Scientist: The target is a DUF6678 family protein from Dickeya, and the sequence shown may be only one domain of it. The binder is a small protein of 94 residues.
Target sequence: MNNTKWNEIRQVMVNMPSPPLWKTTALNGYESAPDGEWFYHFNEGGYSDIQYLDVLTNSPEQHAVIGKILSAIHLPGVETPTGYRIFGYADSASSISYL
Starting binder sequence: QSSEALYDSAIRQLDWIIGRRNSKKAKKAVQLVKNLFEAKRNEVLKLKSPADMFEVLENIIEENLAKVKSIDEEGYKAVLKFLKSVKHRKREYQ

Predicted structure:
């Protein structure tokens, strides 16, 4: 996924009154702790090594709002039991799901 | 947004920078900054404002940039980017 899409996610979340927590898994396997800081932390070191982003929703209401926002950006990802997973890189052998 | 919460946020940011490096030397270079921040934790949390805290943290980084660079160039570039965020946070709370 390109930097423009990542920056669109960041901008939307920074502008929300109560943004969700997030965590990333890097290509080297490093898994961040859940974090709420979208402005300073999310773009730290750039986006090129993000394997996937987990957006963690904590209520049915937040889940619906976040789902609409992410779908509007047209992001490769899936709904998960804890929220949404946005793919930095596609599996070359699979169909890419979009939100 | 207490000084303690903001300090902890900066430490988590450093942990994140370290975790995403592939090079042991790059991790070591950034770890030097984290260690220096941790050594000053009690001192900076006693300051009157978050801006005063970030000024001390900024100075810690700047005083040690040559040492960071001597450890690893990739780690040095990561620390320079982190320094920009510390400066931005200082201005945010001035």
């Amino acid at each position: 996924m390109n930097n423009t899409k990542w920056n669109e996610i960041r901008q939307v979340m920074v502008n929300m009154p109560s943004p969700p927590l997030w965590k990333t898994t890097a290509l080297n396997g490093y898994e961040s702790a859940p974090d709420g800081e979208w402005f300073y932390h999310f773009n730290e070191g750039g986006y090129s090594d993000i394997q996937y982003l987990d957006v963690l929703t904590n209520s049915p209401e937040q889940h619906a709002v976040i789902g609409k926002i992410l779908s509007a950006i047209h992001l490769p990802g899936v709904e998960t039991p804890t929220g949404y997973r946005i793919f930095g890189y596609a599996d070359s052998a699979s169909s890419i799901s979009y939100l | 947004q207490s000084s303690e919460a903001l300090y902890d946020s900066a430490i988590r940011q450093l942990d994140w920078i370290i975790g995403r490096r592939n090079s042991k030397k790059a991790k070591k270079a950034v770890q030097l900054v984290k260690n220096l921040f941790e050594a000053k934790r009690n001192e900076v949390l006693k300051l009157k404002s978050p801006a005063d805290m970030f000024e001390v943290l900024e100075n810690i980084i700047e005083e040690n940039l040559a040492k960071v660079k001597s450890i690893d160039e990739e780690g040095y570039k990561a620390v320079l980017k982190f320094l920009k965020s510390v400066k931005h946070r200082k201005r945010e709370y001035q």
What does the binding site look like?

Colleague: It is a mix of aromatic and acidic residues, mostly in strands and loops. On the target, Trp22, Thr24 and Ala26 lie in strands, His41 in a helix, and Asn28, Tyr30, Ser32, Glu37, Phe39, Tyr40, Glu44, Gly45, Gly46, Tyr47, Asp49 and Ile50 in loops. The binder covers them with its helices 1 and 4. Everything said here about structure or binding is a computer prediction; no assay stands behind any of it.

Scientist: The starting design is the first parent. Take G19L, near the end of binder helix 1, together with E92Q in helix 4. Is the interaction with the target likely to be reinforced?

Colleague: No, it is likely undermined, and by a large margin in the predictions, so the parent stays. In the parent, Gly19 makes a hydrogen bond from its backbone to the target's Asn28, and Glu92 hydrogen-bonds to the target's Tyr40. With both substitutions in place, the model can't settle on how the two proteins fit together. Leucine's added bulk at a close backbone contact may be a cause, but the pair can't be separated.

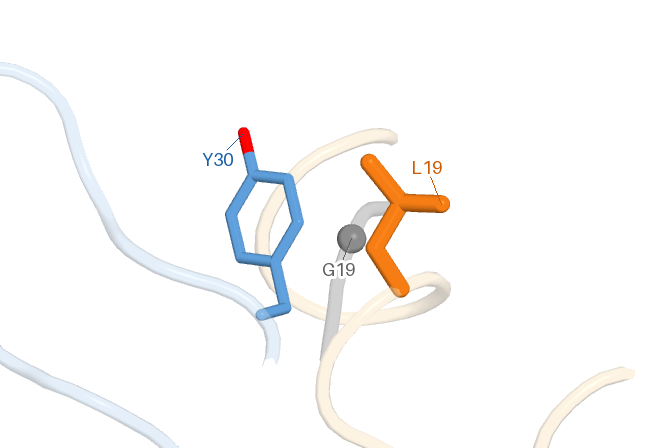
G19L in close-up, with the old side chain in gray, the new one in orange and the target's Tyr30 in blue. In every panel, a dashed line is a polar contact in that particular model; a bond that most other predictions lack is treated as absent in the text.

Scientist: Now R89E and E92K, both in helix 4. How would you classify that variant?

Colleague: Affinity-reducing, by prediction, so it isn't carried forward. The parent's Arg89 forms a salt bridge with the target's Glu37 and packs against Tyr40. Glu89 instead sets a negative charge near Glu37, which probably repels it. Lys92 finds no lasting contact to replace Glu92's hydrogen bond. Elsewhere, binder residues Arg21 and Lys81 pick up the target's Glu44, while Ser9 loses His41 and Arg12 loses Asp35. The two substitutions come together, so neither can be blamed alone.

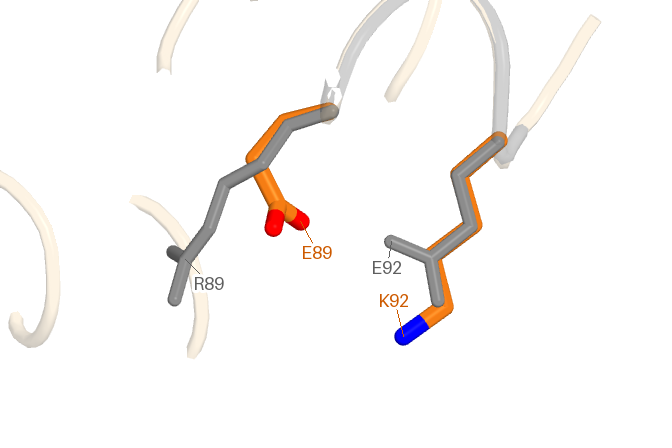
R89E and E92K in close-up, with the old binder laid onto the new pose and no target residue close enough to be drawn.

Scientist: R41K is in helix 2. Would it be preferred over the parent for engaging the target?

Colleague: No; neither is predicted to bind better, and the parent stays. Neither Arg41 nor Lys41 keeps any steady contact with the target, and the substitution swaps one positive side chain for another. Little change is what one would expect.

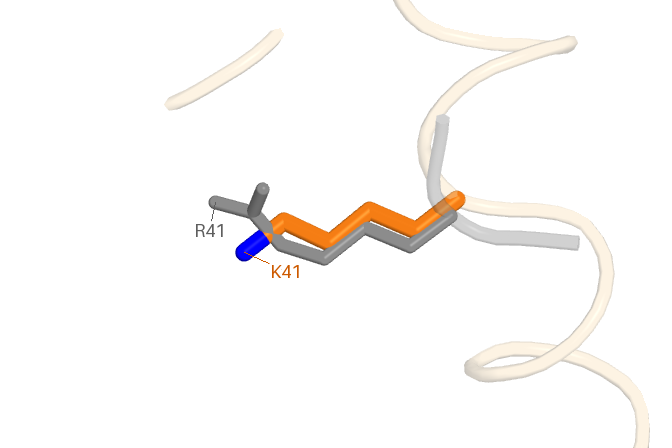
R41K in close-up, with no target residue close enough to be drawn.

Scientist: Back to helix 1, with Q13E. Does that likely reinforce the interaction?

Colleague: No, the predictions have it undermined, and the parent is kept. Gln13's side chain hydrogen-bonds to the target's Glu44 and to the backbone of Tyr40, and it also packs against His41. Glu13 is nearly the same size but negatively charged, and the model loses its confident placement of the complex. Repulsion from Glu44 is a plausible reason.

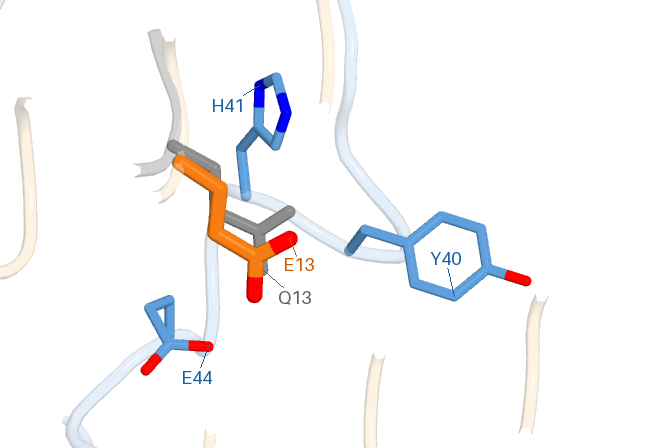
Q13E in close-up, with the target's Tyr40, His41 and Glu44.

Scientist: E92K comes up again, this time with E63K in helix 3. Enhancing, reducing or neutral?

Colleague: Affinity-enhancing, by prediction, and this design becomes the parent. The contacts don't explain why. Position 63 doesn't touch the target before or after, and Lys92 only grazes Tyr40 where Glu92 had a hydrogen bond. Two salt bridges also disappear: Arg12 with the target's Asp35, and Arg89 with Glu37. Exchanging two negative charges for positive ones may suit an acidic target surface, but nothing shows which substitution matters.

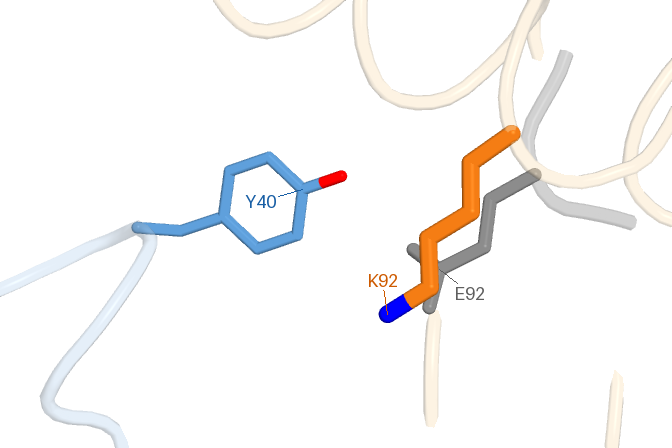
E92K in close-up, with the target's Tyr40.

Scientist: Next is R89M, in helix 4 of this new parent. Would you prefer it?

Colleague: No, the parent is predicted to bind much better, and it stays. Arg89 now packs on the target's Tyr40 without its earlier salt bridge. Methionine is also long and flexible, yet with it the predicted complex has no dependable arrangement. What it lacks is the positive charge, which probably still helps beside an acidic site.

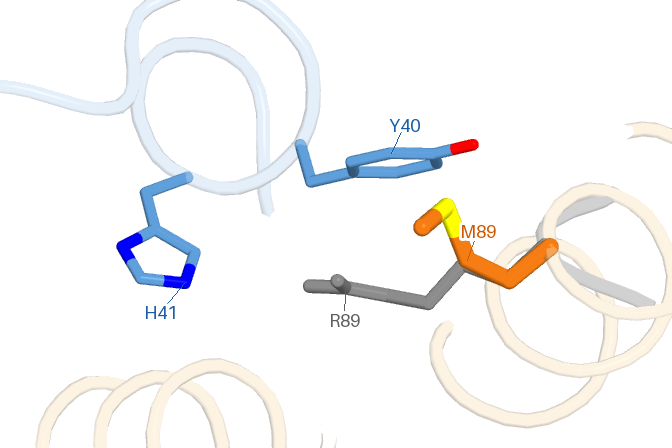
R89M in close-up, with the variant laid onto the earlier design's pose and the target's Tyr40 and His41 drawn.

Scientist: S9N sits in helix 1. Is the interaction likely to be reinforced?

Colleague: Yes, likely reinforced according to the predictions, so Asn9 goes into the parent. Ser9 hydrogen-bonds to the target's His41 through both its backbone and its side chain. Asn9 keeps both kinds of bond and adds one to Glu37. Asparagine's longer polar side chain plausibly allows that extra reach.

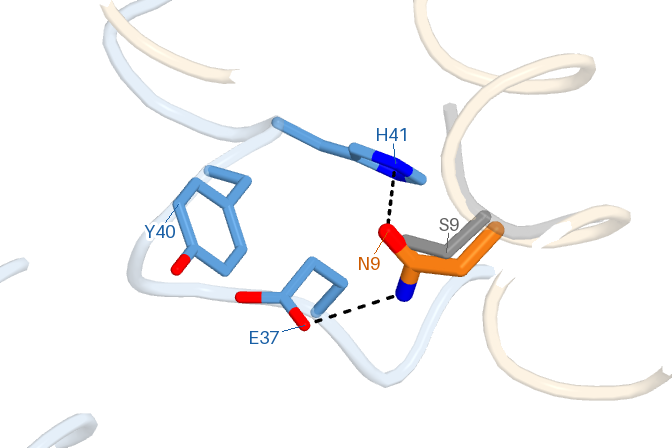
S9N in close-up, with the target's Glu37, Tyr40 and His41.

Scientist: How do you classify F82I, in helix 4?

Colleague: Affinity-reducing, by a large predicted margin, and the parent is unchanged. Position 82 has no steady target contact with either residue, so the effect is indirect. Asn9 loses all its hydrogen bonds to Glu37 and His41. Arg20 gains packing on the target's Ala26 and Asp49, and Arg21's backbone bonds to Asn28, but those gains don't make up for it. Isoleucine is smaller and not aromatic, so it may support the binder's own fold less well.

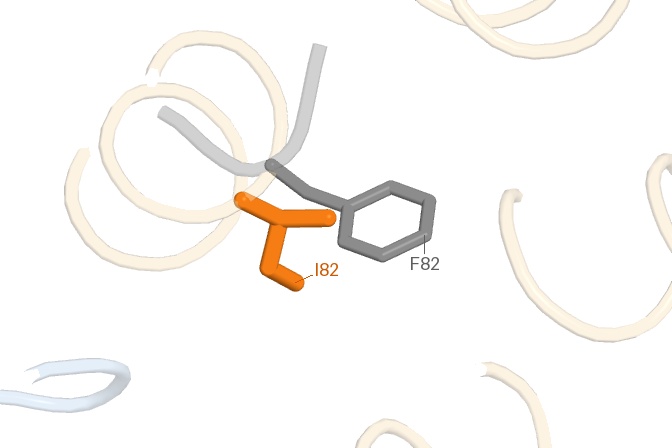
F82I in close-up, with no target residue close enough to be drawn.

Scientist: W16Y is in the middle of the helix 1 contact face. Does it bind better than the parent?

Colleague: Yes, much better in the predictions, and it becomes the parent. Trp16 packs on the target's Trp22 and Ser32. Tyr16 packs on those two plus Tyr30 and Glu44, and adds a hydrogen bond to Thr24. Nearby, Arg20 now packs on Asp49, and Arg21 gains a backbone hydrogen bond to Asn28. Tyrosine stays aromatic but brings a hydroxyl group, which probably suits a pocket that is part aromatic and part polar.

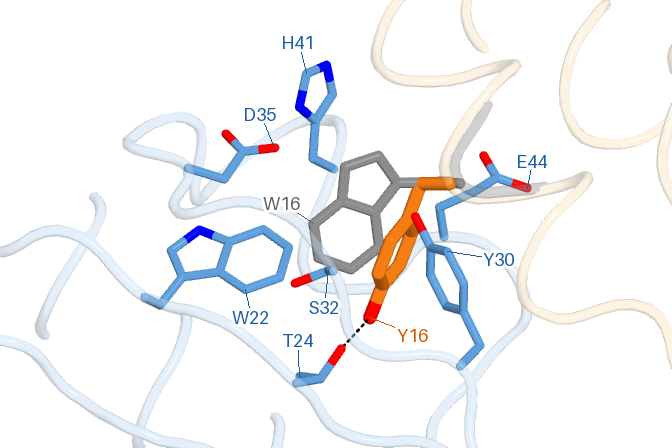
W16Y in close-up, with the target's Trp22, Thr24, Tyr30, Ser32, Asp35, His41 and Glu44.

Scientist: With Tyr16 in place, consider F82I once more. Is the interaction reinforced now?

Colleague: No, it is likely undermined, again by a large predicted margin, so Phe82 remains in the parent. As before, residue 82 doesn't reach the target, and Asn9 loses Glu37 and His41. Gln13 gains a hydrogen bond to the backbone of His41, and Ser85 gains one to Glu44, without rescuing the design. The same inference holds: the smaller, non-aromatic side chain may weaken support from within.

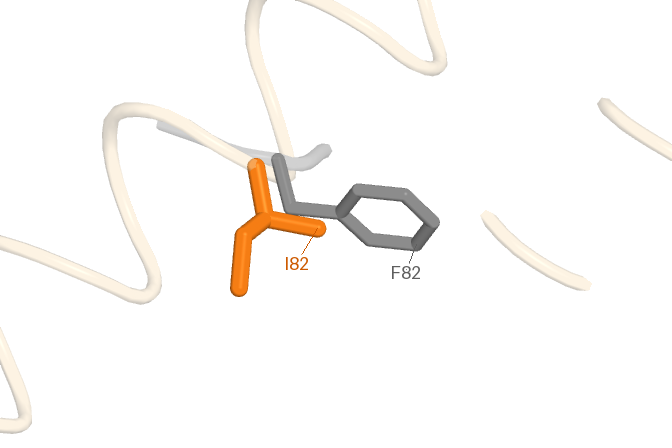
F82I in close-up in the Tyr16 background, with no target residue close enough to be drawn.

Scientist: And R20S, in helix 1?

Colleague: Affinity-reducing, and the predicted loss is large; the parent stays. Arg20 does a lot of work. It forms a salt bridge with the target's Asp49, hydrogen-bonds to the backbones of Glu44 and Gly46, and packs on Tyr30 and Asp49. With Ser20 the model no longer finds a trustworthy complex. Serine is short and uncharged, so it likely can't replace those contacts.

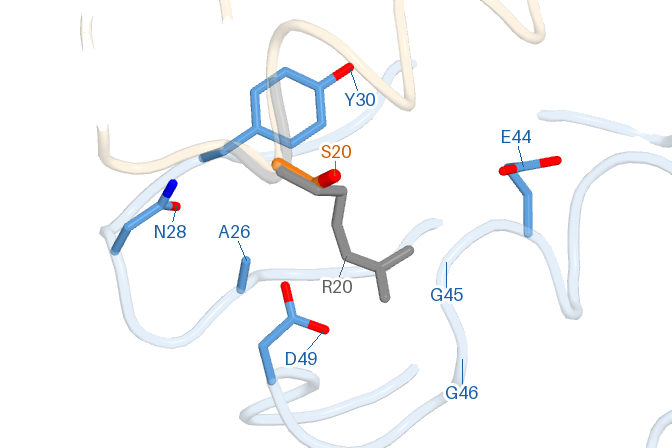
R20S in close-up, with the variant laid onto the earlier design's pose and the target's Ala26, Asn28, Tyr30, Glu44, Gly45, Gly46 and Asp49 drawn.

Scientist: Would E74D, in helix 4, be preferred over the parent?

Colleague: No; the predictions favor neither, and the parent is kept. Position 74 makes no steady contact with the target in either design, and the negative charge is preserved. Only the side chain's length changes.

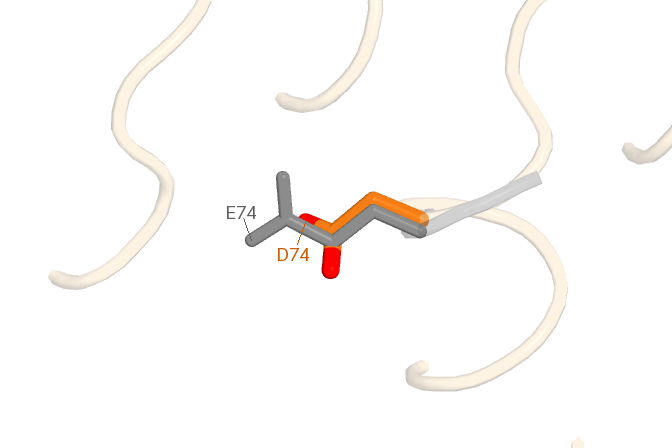
E74D in close-up, with no target residue close enough to be drawn.

Scientist: A78L is also in helix 4. Does it likely strengthen the interaction?

Colleague: No, it likely undermines it, with a large predicted loss, so Ala78 stays. Ala78 makes only slight contact with the target's Glu44, and Leu78 only slight contact with Gly45. Arg20 gains contacts with Gly45, and Lys81 gains a hydrogen bond to Asn43, but Asn9 loses Glu37 and His41. The bulkier leucine may shift the helix against the target.

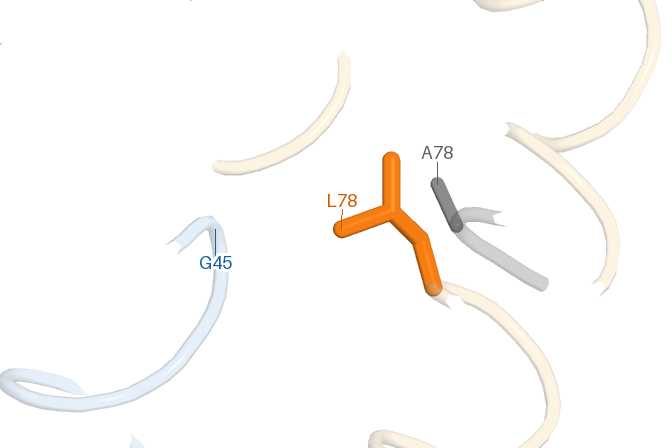
A78L in close-up, with the target's Gly45.

Scientist: Classify S85D, further along the same helix.

Colleague: Affinity-reducing, strongly so by prediction, and the parent holds. Ser85 packs on the target's Tyr40. With Asp85 the model offers no reliable placement. A likely reason is the new negative charge, which is poorly suited to a site that already holds Glu37 and Glu44.

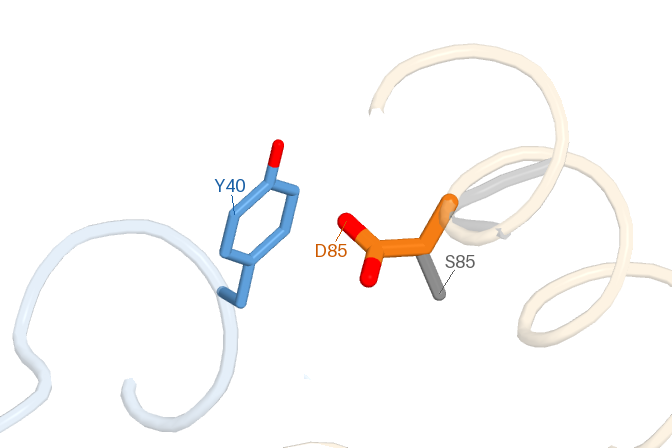
S85D in close-up, with the variant laid onto the earlier design's pose and the target's Tyr40 drawn.

Scientist: What about H88F? Is it the better choice for engaging the target?

Colleague: No, the parent is predicted to bind far better and stays in place. His88 packs on the target's Phe39 and Tyr40 and hydrogen-bonds to Tyr40. Phe88 keeps only the packing on Tyr40, and Asn9 again loses Glu37 and His41. Phenylalanine is aromatic but can't form the side-chain hydrogen bond, which probably matters here.

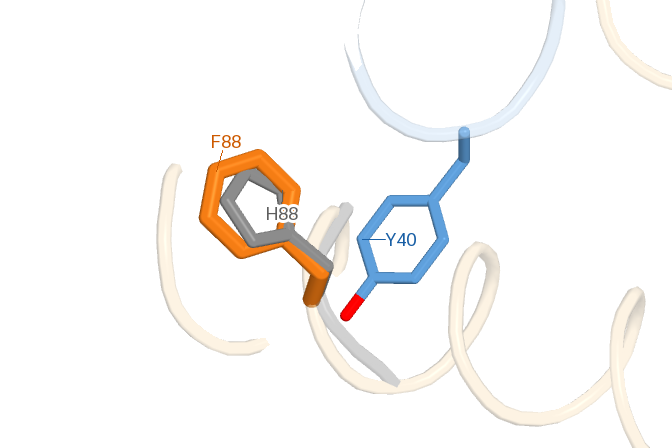
H88F in close-up, with the old binder laid onto the new pose and the target's Tyr40 drawn.

Scientist: I17R places a positive charge near the target's Glu44. Is the interaction reinforced?

Colleague: No, likely undermined, and heavily, according to the predictions; the parent is retained. Ile17 packs on Glu44. Arg17 carries the opposite charge to Glu44, yet the model can't place the complex with confidence. The spot probably favors a compact, nonpolar side chain over a long, charged one.

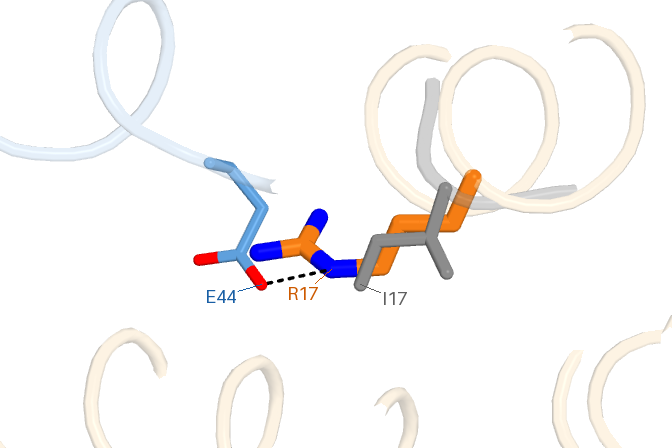
I17R in close-up, with the target's Glu44.

Scientist: Which design is the overall best, then?

Colleague: The one that gained W16Y. It carries S9N, W16Y, E63K and E92K, and is predicted to bind far better than the starting design.
Final binder sequence: QSSEALYDNAIRQLDYIIGRRNSKKAKKAVQLVKNLFEAKRNEVLKLKSPADMFEVLENIIEKNLAKVKSIDEEGYKAVLKFLKSVKHRKRKYQ

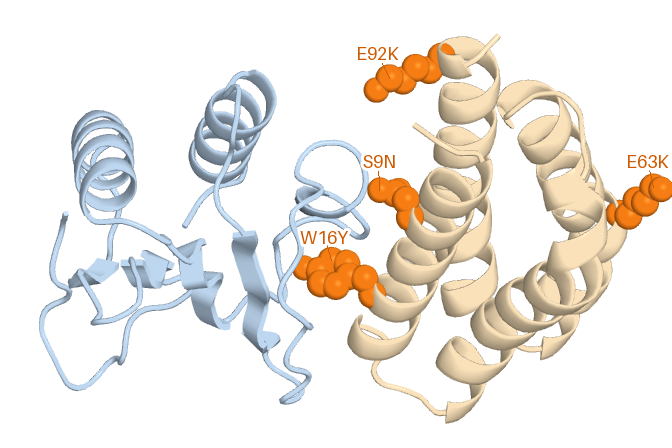
The whole final complex, with the target in pale blue, the binder in pale orange, and the side chains that differ from the start as orange spheres.

Scientist: So what does this target want from a binder?

Colleague: The predictions favor a helix 1 that is polar at its start, aromatic in the middle and positive near its end. Asn9 reaches Glu37 and His41. Gln13 should stay neutral beside Glu44. Tyr16 fills the pocket around Trp22 and Tyr30 while bonding to Thr24. Ile17 stays nonpolar, and Arg20 holds Asp49 and the Glu44 to Gly46 loop. Gly19 is best left small, though its one substitution was paired with another.

On helix 4, the predictions favor small, uncharged Ser85, His88 for both packing and hydrogen bonding, and positive Arg89, all around Tyr40. Ala78 should stay small, and Phe82 should stay even though it doesn't touch the target. Lys92 belongs to the best design, but its own share is unresolved.

What to avoid is new negative charge facing Glu37 and Glu44, extra bulk where helix 4 passes close to the target, and the assumption that a residue without target contacts is free to change. Positions 41 and 74 tolerate a like-for-like swap; position 82 does not tolerate isoleucine.